Interviewer: The target is a cell wall hydrolase autolysin from Cyanobacteriota, possibly just one domain of it: MRRRGKQWGGFILTLMAVLMLASPAQAQRTRVIQAPAPYNACNLRSAGGIQYRVVGTFRNGVAVTLLGESGRGWYRVQVGEEIGWMARQCLGL

The starting binder is this antibody Fv: VH: QVQLVESGGGVVQPGGSLRLSCAASGFTFSSSAMHWVRQVPGKGLEWVAIIDYYGDDKYYADSVQGRFTISRDNSKKTLFLRMNSLRAEDTAVYYCAKNYFTFYVFDYWGQGTLVTVSS VL: DIQMTQSPSTLSASVGDRVTITCRASQGIHNVLAWYQQKPGKAPKLLIYKAALLQSGVPSRFSGSGSGTEFTLTITSLQPEDFATYYCQQYDQKFTFGQGTKVEIK

Predicted starting complex, target first:
């Protein structure tokens, strides 16, 4: 296990990227849709799984806010005004 | 123009195994989620399994979980269902079905292949 | 799982009749409901999705309505080719079918 935040002189220089002008929690919660080719887009779903209703489809490059809930490779997210679940593969996670 | 052709059905004893295939043409197979749906002769329909277009995400009906495996080969435009530990209640016509765009309804179905599980 | 209940189970009708089939979900499914037609020896054919959207190539005498838990399929002037079994299907969570409604000639 790597302990970057433990050492002041180490990552503290760039760990304080956590101190980015935007709130550190908000910066950590932001991702960008990155589906591999040829798909280049990702579905937002009503719950975590491909068996659940698609509520929207969004292209690569669109910003996504993680809302904190996750499980089985699915993350609860907000995309624009839509809230739903997105697969980890779409988020680089 | 869209065609789905199932094969591999037949008669098998309880506890046996079968592998169903579905050959797809007339659409971009690698861009569609695919399903298996079954129907006991003269009875209603039961969804069996879904696989995403990558082949990573797979989900099953409770009645077949742990016994059936859905898979796909995008280069050969083929969908598969491996059925293990077959039971009499698995006797049905098995359809492969194409997912309609982002709606996840079944816009095209194959002709079906009959699986009979009997001693 | 979400249970789908159709009524009636069987319906006798004549060519030209208006036919209405209902489908009830055991919990709210928004509008994510489809209708299929199946003739003997054939695979089902998609008629309607999102409760009310007609699939391409389906005659305009077919229509769907409803949301939440109650849905209807209507055929405004029954044709000889419409004698078949009709299934509703929810796709809000997994994929559950109603038990079917057989429309047969009176």
């Amino acid at each position: 296990m790597r302990r970057r935040g433990k050492q002041w002189g180490g990552f503290i220089l760039t760990l304080m990227a956590v101190l980015m002008l935007a709130s550190p929690a908000q910066a950590q919660r932001t991702r960008v849709i990155q589906a591999p080719a040829p798909y280049n887009a990702c579905n937002l779903r009503s719950a975590g799984g491909i068996q659940y209703r698609v509520v929207g489809t969004f292209r690569n490059g669109v910003a996504v806010t993680l809302l904190g809930e996750s499980g089985r490779g699915w993350y609860r997210v907000q995309v624009g005004e839509e809230i739903g679940w997105m697969a980890r593969q779409c988020l680089g996670l | 123009q869209v065609q789905l052709v199932e094969s591999g059905g037949g008669v098998v004893q309880p506890g046996g195994s079968l592998r169903l295939s579905c050959a797809a043409s007339g659409f971009t197979f690698s861009s569609s989620a695919m399903h298996w749906v079954r129907q006991v002769p003269g009875k209603g329909l039961e969804w069996v399994a879904i696989i995403d277009y990558y082949g990573d995400d797979k989900y099953y009906a409770d009645s077949v979980q742990g016994r059936f495996t859905i898979s796909r080969d995008n280069s050969k435009k083929t969908l598969f269902l491996r059925m293990n530990s077959l039971r009499a209640e698995d006797t049905a016509v098995y359809y492969c079905a194409k997912n309609y765009f982002t709606f996840y309804v079944f816009d095209y179905w194959g002709q079906g292949t009959l699986v009979t599980v009997s001693s | 799982d979400i249970q789908m209940t159709q009524s009636p189970s069987t319906l006798s009708a004549s060519v030209g009749d208006r036919v209405t089939i209902t489908c009830r979900a055991s919990q709210g499914i928004h509008n994510v409901l489809a209708w299929y037609q199946q003739k003997p020896g054939k695979a089902p054919k998609l008629l309607i999705y999102k409760a009310a959207l007609l699939q391409s190539g389906v005659p305009s005498r077919f229509s769907g309505s409803g949301s939440g838990t109650e849905f209807t399929l209507t055929i405004t002037s029954l044709q000889p080719e419409d004698f078949a079994t009709y299934y509703c299907q929810q796709y809000d969570q997994k994929f559950t079918f109603g038990q079917g409604t057989k429309v047969e000639i009176k």

How does it sit?

Designer: Every structure and effect here is the output of a prediction, with no binding data behind it. Numbering is sequential along each chain; H: marks the heavy chain, L: the light, and unprefixed residues are the target's.

The Fv lies along the target loop from G49 to V54. CDR-H2 covers I50, while H:Y104 touches V54 and hydrogen-bonds to R45 on a strand. CDR-L3 makes backbone hydrogen bonds with Q51 and R53. R53 also forms a salt bridge with L:D92 and rests against L:H30 and L:V32.

Interviewer: With the swap L:H30→S, would the binder hold the target more firmly?

Designer: No, less firmly, the model predicts. The CDR-L1 histidine lies against R53, and serine is probably too short to replace it. This candidate's pose is uncertain, so that explanation is tentative. The starting design remains the incumbent, our best so far.

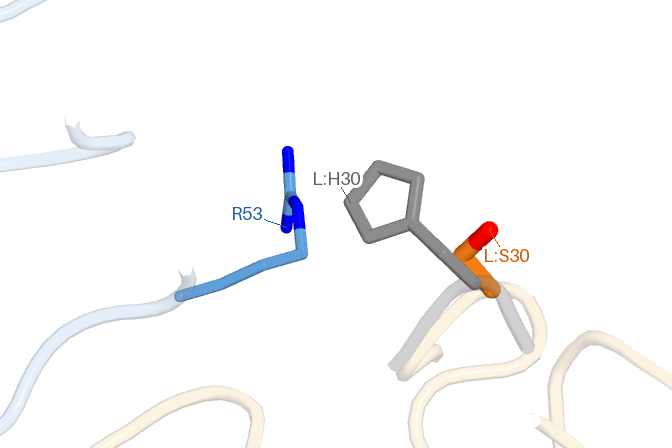
L:H30→S beside R53, with the candidate laid onto the earlier pose; in close-ups the old side chain is gray, the new one orange and target residues blue. Only one of the repeated predictions is pictured each time, with dashes for its possible hydrogen bonds; the text counts only contacts that most of the models share.

Interviewer: How does H:A33→E look for binding?

Designer: Promising: predicted binding improves. This CDR-H1 alanine has no stable contact, whereas glutamate reaches R45 and pairs with its positive charge. The pose shifts too: H:T28 meets P38, and H:F101 meets A41 and forms a backbone hydrogen bond to N43, while H:Y59 leaves G49 and I50. The gain plausibly reflects both salt bridge and new seating. This becomes the incumbent.

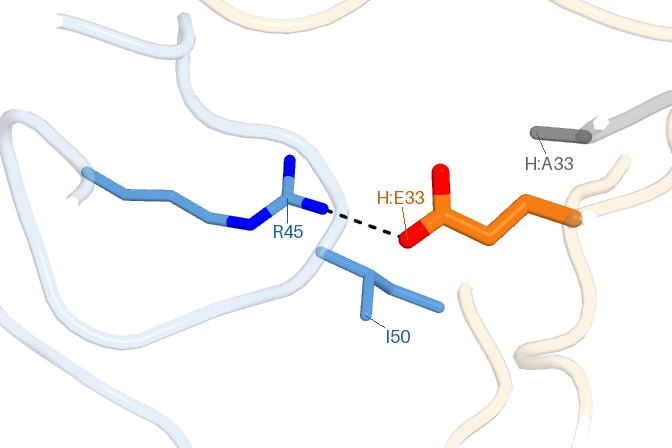
H:A33→E with target R45 and I50.

Interviewer: If you tried H:F101→Y, what would you anticipate?

Designer: A decline in modelled binding. The CDR-H3 phenylalanine nestles among Y39, A41, N43 and T57, but tyrosine finds no lasting contact, and the hydrogen bond from H:D57 to W74 goes too. I infer there is little room for a hydroxyl. Phenylalanine stays.

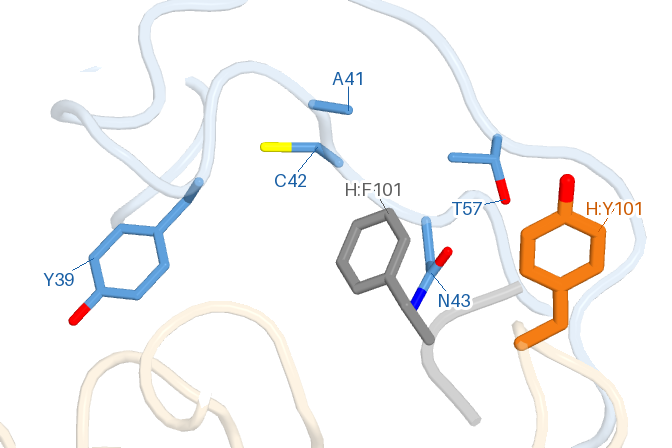
H:F101→Y with target Y39, A41, C42, N43 and T57.

Interviewer: Would L:F95→V give a firmer hold?

Designer: No, a far weaker one is predicted. The CDR-L3 ring leans on Q51, whereas valine only grazes I50. The pose moves, and CDR-H1 loses contacts with P38 and Y39, suggesting that the ring helps seat the whole Fv. We keep it.

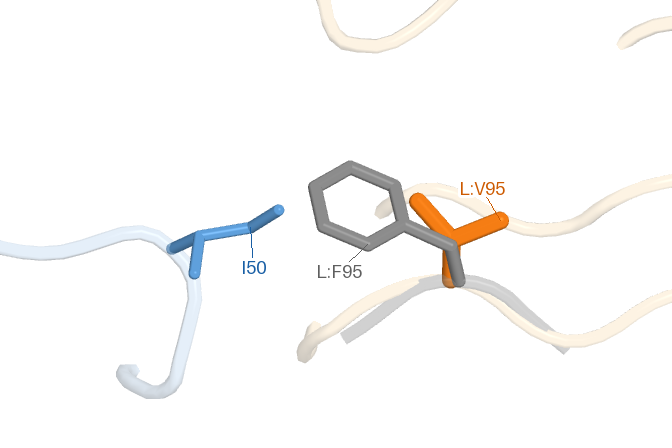
L:F95→V near I50, with the old binder laid onto the new pose.

Interviewer: How does H:T102→P look?

Designer: Promising, with better computed binding. Both residues touch T57, but the surroundings rearrange. H:Y104 trades its contacts with I50 for a hydrogen bond to N43, H:F101 loses its own bond to N43, and L:D92 settles against R53. Proline restricts the backbone and may hold CDR-H3 in a useful shape. It is carried forward.

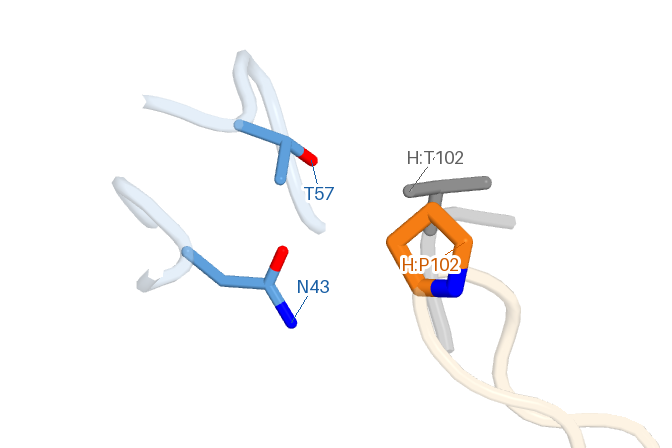
H:T102→P with target N43 and T57.

Interviewer: What would you anticipate from H:P102→L?

Designer: A predicted decline. Leucine still touches T57, but much of that rearrangement reverses: H:Y104 returns from N43 to the I50 backbone, and L:D92 fits less snugly against R53. That suggests loop shape matters more here than hydrophobic bulk. Proline stays.

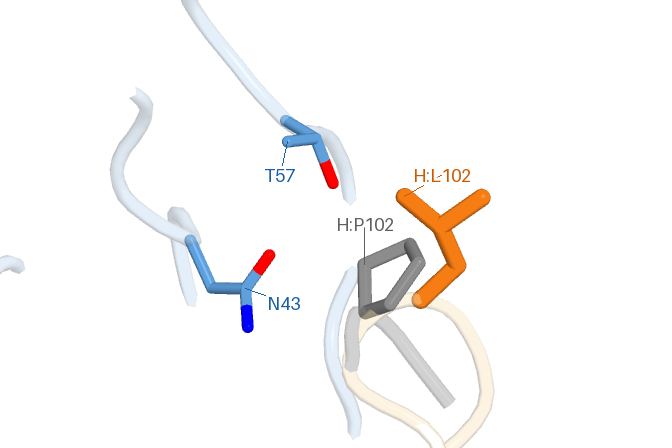
H:P102→L with target N43 and T57.

Interviewer: Would the binder hold more firmly with H:Y59→D?

Designer: No, about as firmly as before, by the prediction. Aspartate touches Q51 as the tyrosine does, so this CDR-H2 position seems not to need a ring. The incumbent stands.

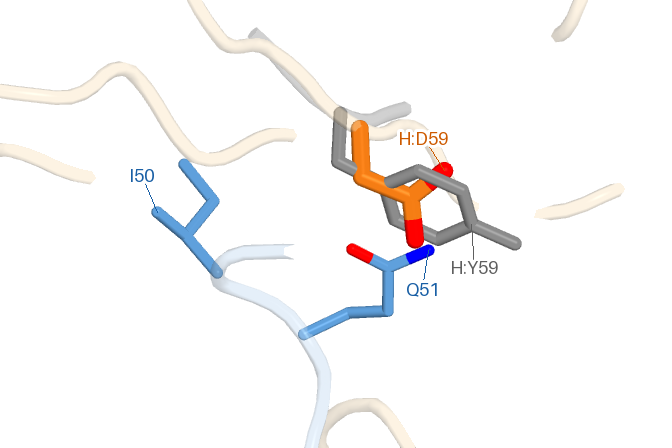
H:Y59→D with target I50 and Q51.

Interviewer: How does H:Y53→F look?

Designer: Poor; modelled binding deteriorates. Either ring rests on P36 from CDR-H2, a common pairing of aromatic and proline. The contacts don't explain why losing the hydroxyl hurts. Tyrosine stays.

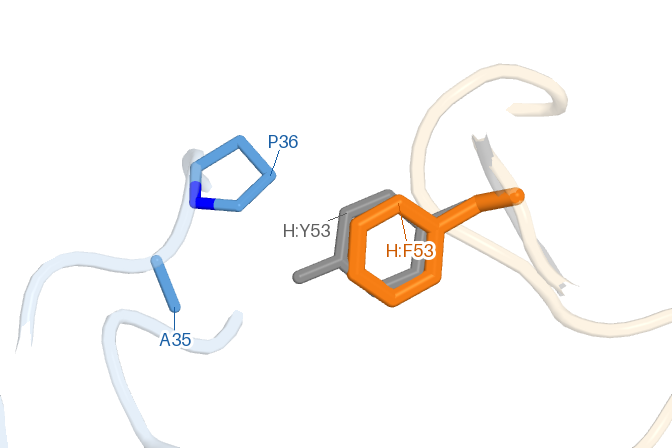
H:Y53→F with target A35 and P36.

Interviewer: And if you tried H:K98→S?

Designer: I would expect binding to decline. The lysine, at the base of CDR-H3, only brushes Y39, and serine makes no persistent contact. So small a loss explains little; perhaps lysine supports the loop itself. It is retained.

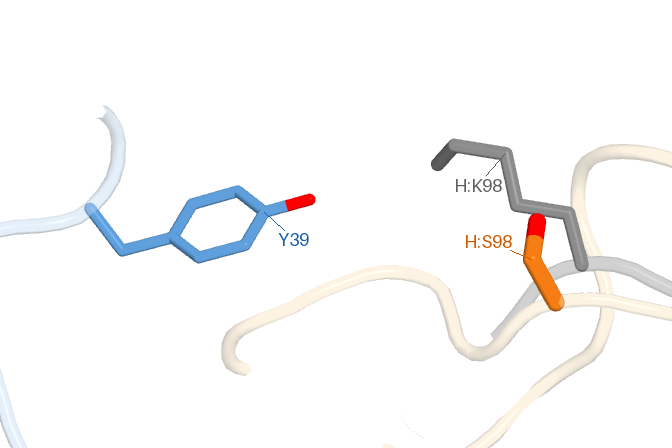
H:K98→S with target Y39.

Interviewer: Does L:D92→S make for a firmer grip?

Designer: No, a looser one in the model. Aspartate holds R53 through both a salt bridge and a backbone hydrogen bond. Serine loses these, merely skimming Y52 and R53, and L:H30 comes off the arginine too. The acid appears to organize this patch, and it stays.

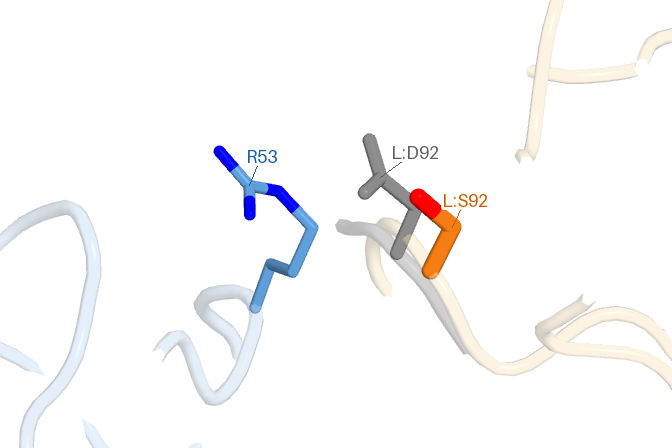
L:D92→S with target R53.

Interviewer: How does L:K94→G look for binding?

Designer: Promising: the computed binding improves. The backbone hydrogen bond to Q51 needs no side chain and survives, so the contacts leave the gain unexplained. Glycine may let CDR-L3 relax, or shedding a positive charge may suit a site bearing arginines. This is the new incumbent.

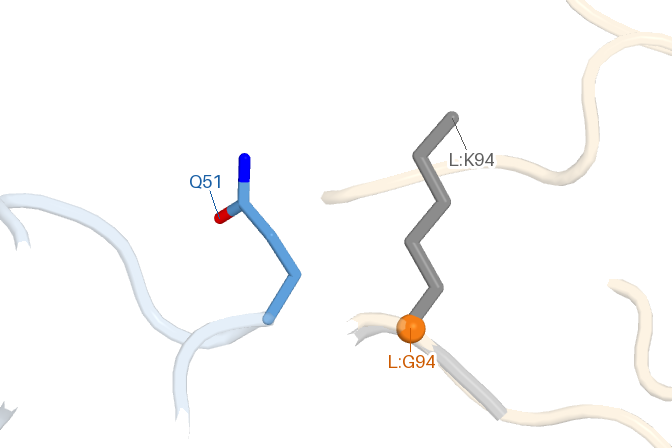
L:K94→G with target Q51.

Interviewer: What would you anticipate from H:D56→E, H:Y104→L, L:V32→Y and L:Q93→E together?

Designer: A predicted improvement. H:E56 keeps the aspartate's salt bridge with R88, on a helix, and adds a hydrogen bond to Q89. H:L104 stays against V54 but gives up the tyrosine's hydrogen bonds to N43 and R45. L:Y32 keeps contact with R53 and adds a hydrogen bond to the V54 backbone, while L:E93 touches Y52 as glutamine does.

Elsewhere, the H:E33 salt bridge with R45, which had lapsed, returns, H:P102 gains a backbone hydrogen bond to N43, and L:D92 sits less closely against R53. No single swap can take the credit, and all four go forward.

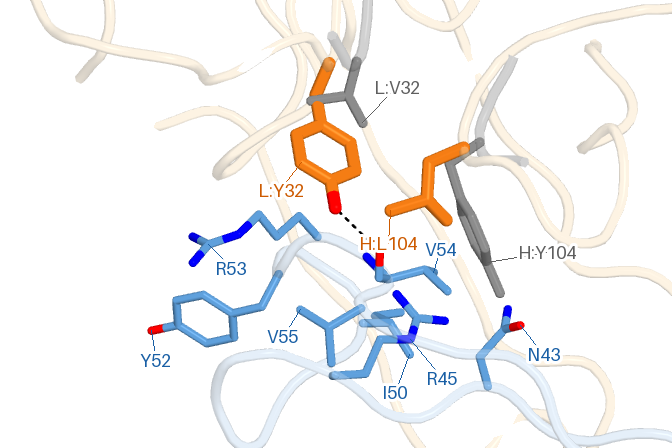
H:Y104→L and L:V32→Y with target N43, R45, I50 and Y52 through V55.

Interviewer: Would H:L104→I hold the target more firmly?

Designer: No, the predicted hold is about the same. Leucine sits against V54, while isoleucine only lightly touches it, R45, Y52 and R53. Exact shape seems to matter little between these similar hydrophobes. Leucine stays.

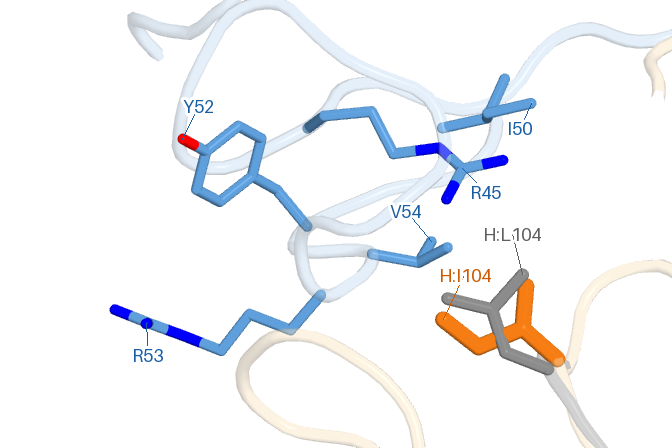
H:L104→I with target R45, I50, Y52, R53 and V54.

Interviewer: How does going back with H:E56→D look?

Designer: Unremarkable, with modelled binding unchanged. The shorter acid still pairs with R88 but misses Q89. That hydrogen bond apparently adds little, so this position is unlikely to explain the combined gain. Glutamate remains.

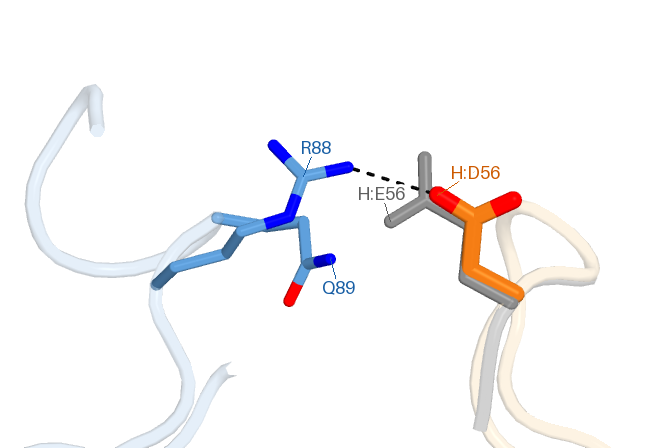
H:E56→D with target R88 and Q89.

Interviewer: What would you expect if you tried L:D92→I?

Designer: A decline in predicted binding. Isoleucine keeps the backbone hydrogen bond and lies against R53, but cannot form the salt bridge. H:L104 also loses V54, and L:H30 loses R53. Taken with serine, this points to the negative charge as what matters. Aspartate stays.

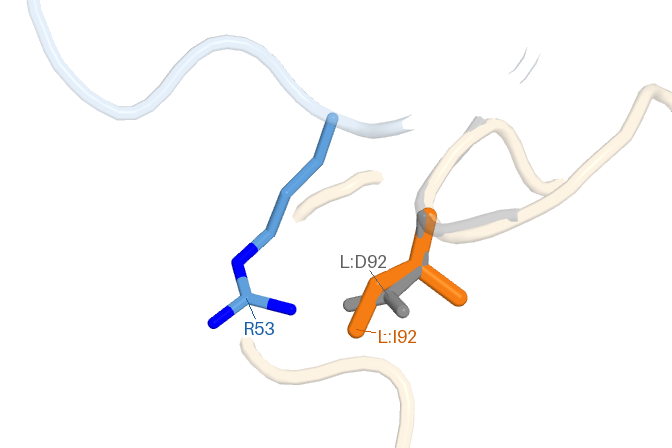
L:D92→I with target R53.

Interviewer: With H:F101→L, would the binder hold on more firmly?

Designer: No, far less firmly, the model says. Leucine retains Y39 but loses A41, N43 and T57. Hydrogen bonds from H:S31 to the A37 backbone and from H:D57 to W74 vanish as well. Since tyrosine also fares worse, the site seems to want a flat ring with an unadorned tip. The incumbent stands.

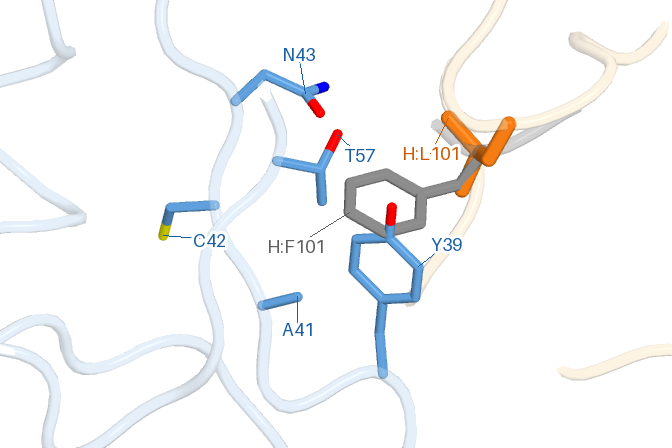
H:F101→L with target Y39, A41, C42, N43 and T57.

Interviewer: How does H:E56→V look?

Designer: Unremarkable; computed binding is unchanged. Valine gives up the R88 salt bridge and scarcely reaches Q89. Perhaps water competes for these polar groups, so pairing them earns little. Glutamate stays.

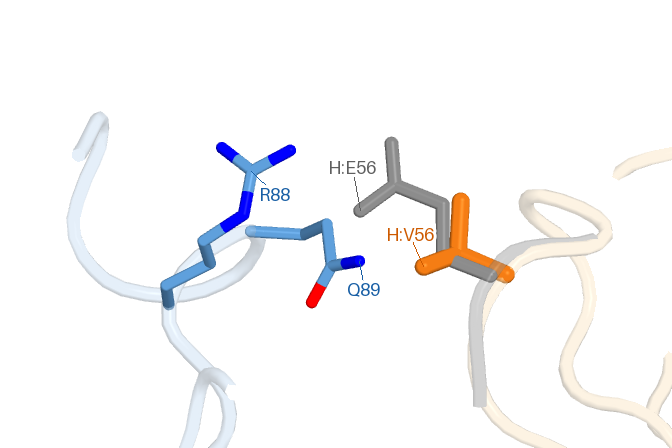
H:E56→V with target R88 and Q89.

Interviewer: Which design is best overall?

Designer: The incumbent carrying H:A33→E, H:D56→E, H:T102→P, H:Y104→L, L:V32→Y, L:Q93→E and L:K94→G. It is predicted to bind far better than the start, with a confidently modelled interface: VH: QVQLVESGGGVVQPGGSLRLSCAASGFTFSSSEMHWVRQVPGKGLEWVAIIDYYGEDKYYADSVQGRFTISRDNSKKTLFLRMNSLRAEDTAVYYCAKNYFPFLVFDYWGQGTLVTVSS VL: DIQMTQSPSTLSASVGDRVTITCRASQGIHNYLAWYQQKPGKAPKLLIYKAALLQSGVPSRFSGSGSGTEFTLTITSLQPEDFATYYCQQYDEGFTFGQGTKVEIK

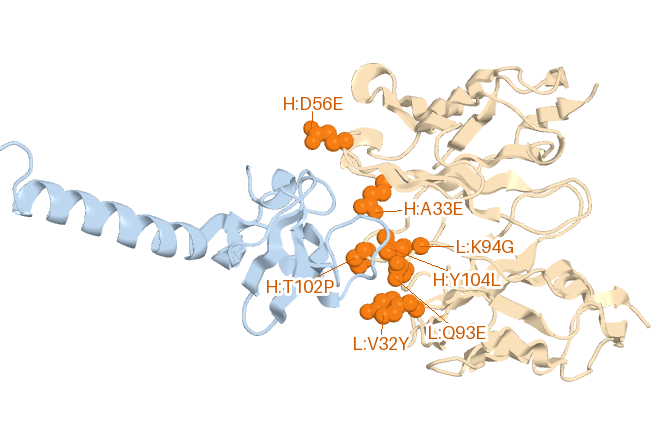
The final complex, target pale blue and binder pale orange, with side chains that differ from the start as orange spheres.

Interviewer: What does this target want from a binder?

Designer: The predictions favor acids facing its arginines R45 and R53, supplied by H:E33 and L:D92. They also favor rings in particular places: H:F101 among Y39, A41, N43 and T57, L:F95 against Q51, H:Y53 on P36 and, less certainly, L:H30 beside R53. Proline at H:102 and glycine at L:94 are preferred, perhaps for the loop shapes they allow. L:Y32, L:E93 and H:L104 have support only as part of a group.

There is latitude at H:56, despite its salt bridge, at H:59, and between leucine and isoleucine at H:104. The changes to avoid, on these predictions, are neutralizing L:D92, shortening H:K98, removing the hydroxyl of H:Y53 or adding one to H:F101, and above all exchanging H:F101 or L:F95 for a smaller aliphatic side chain.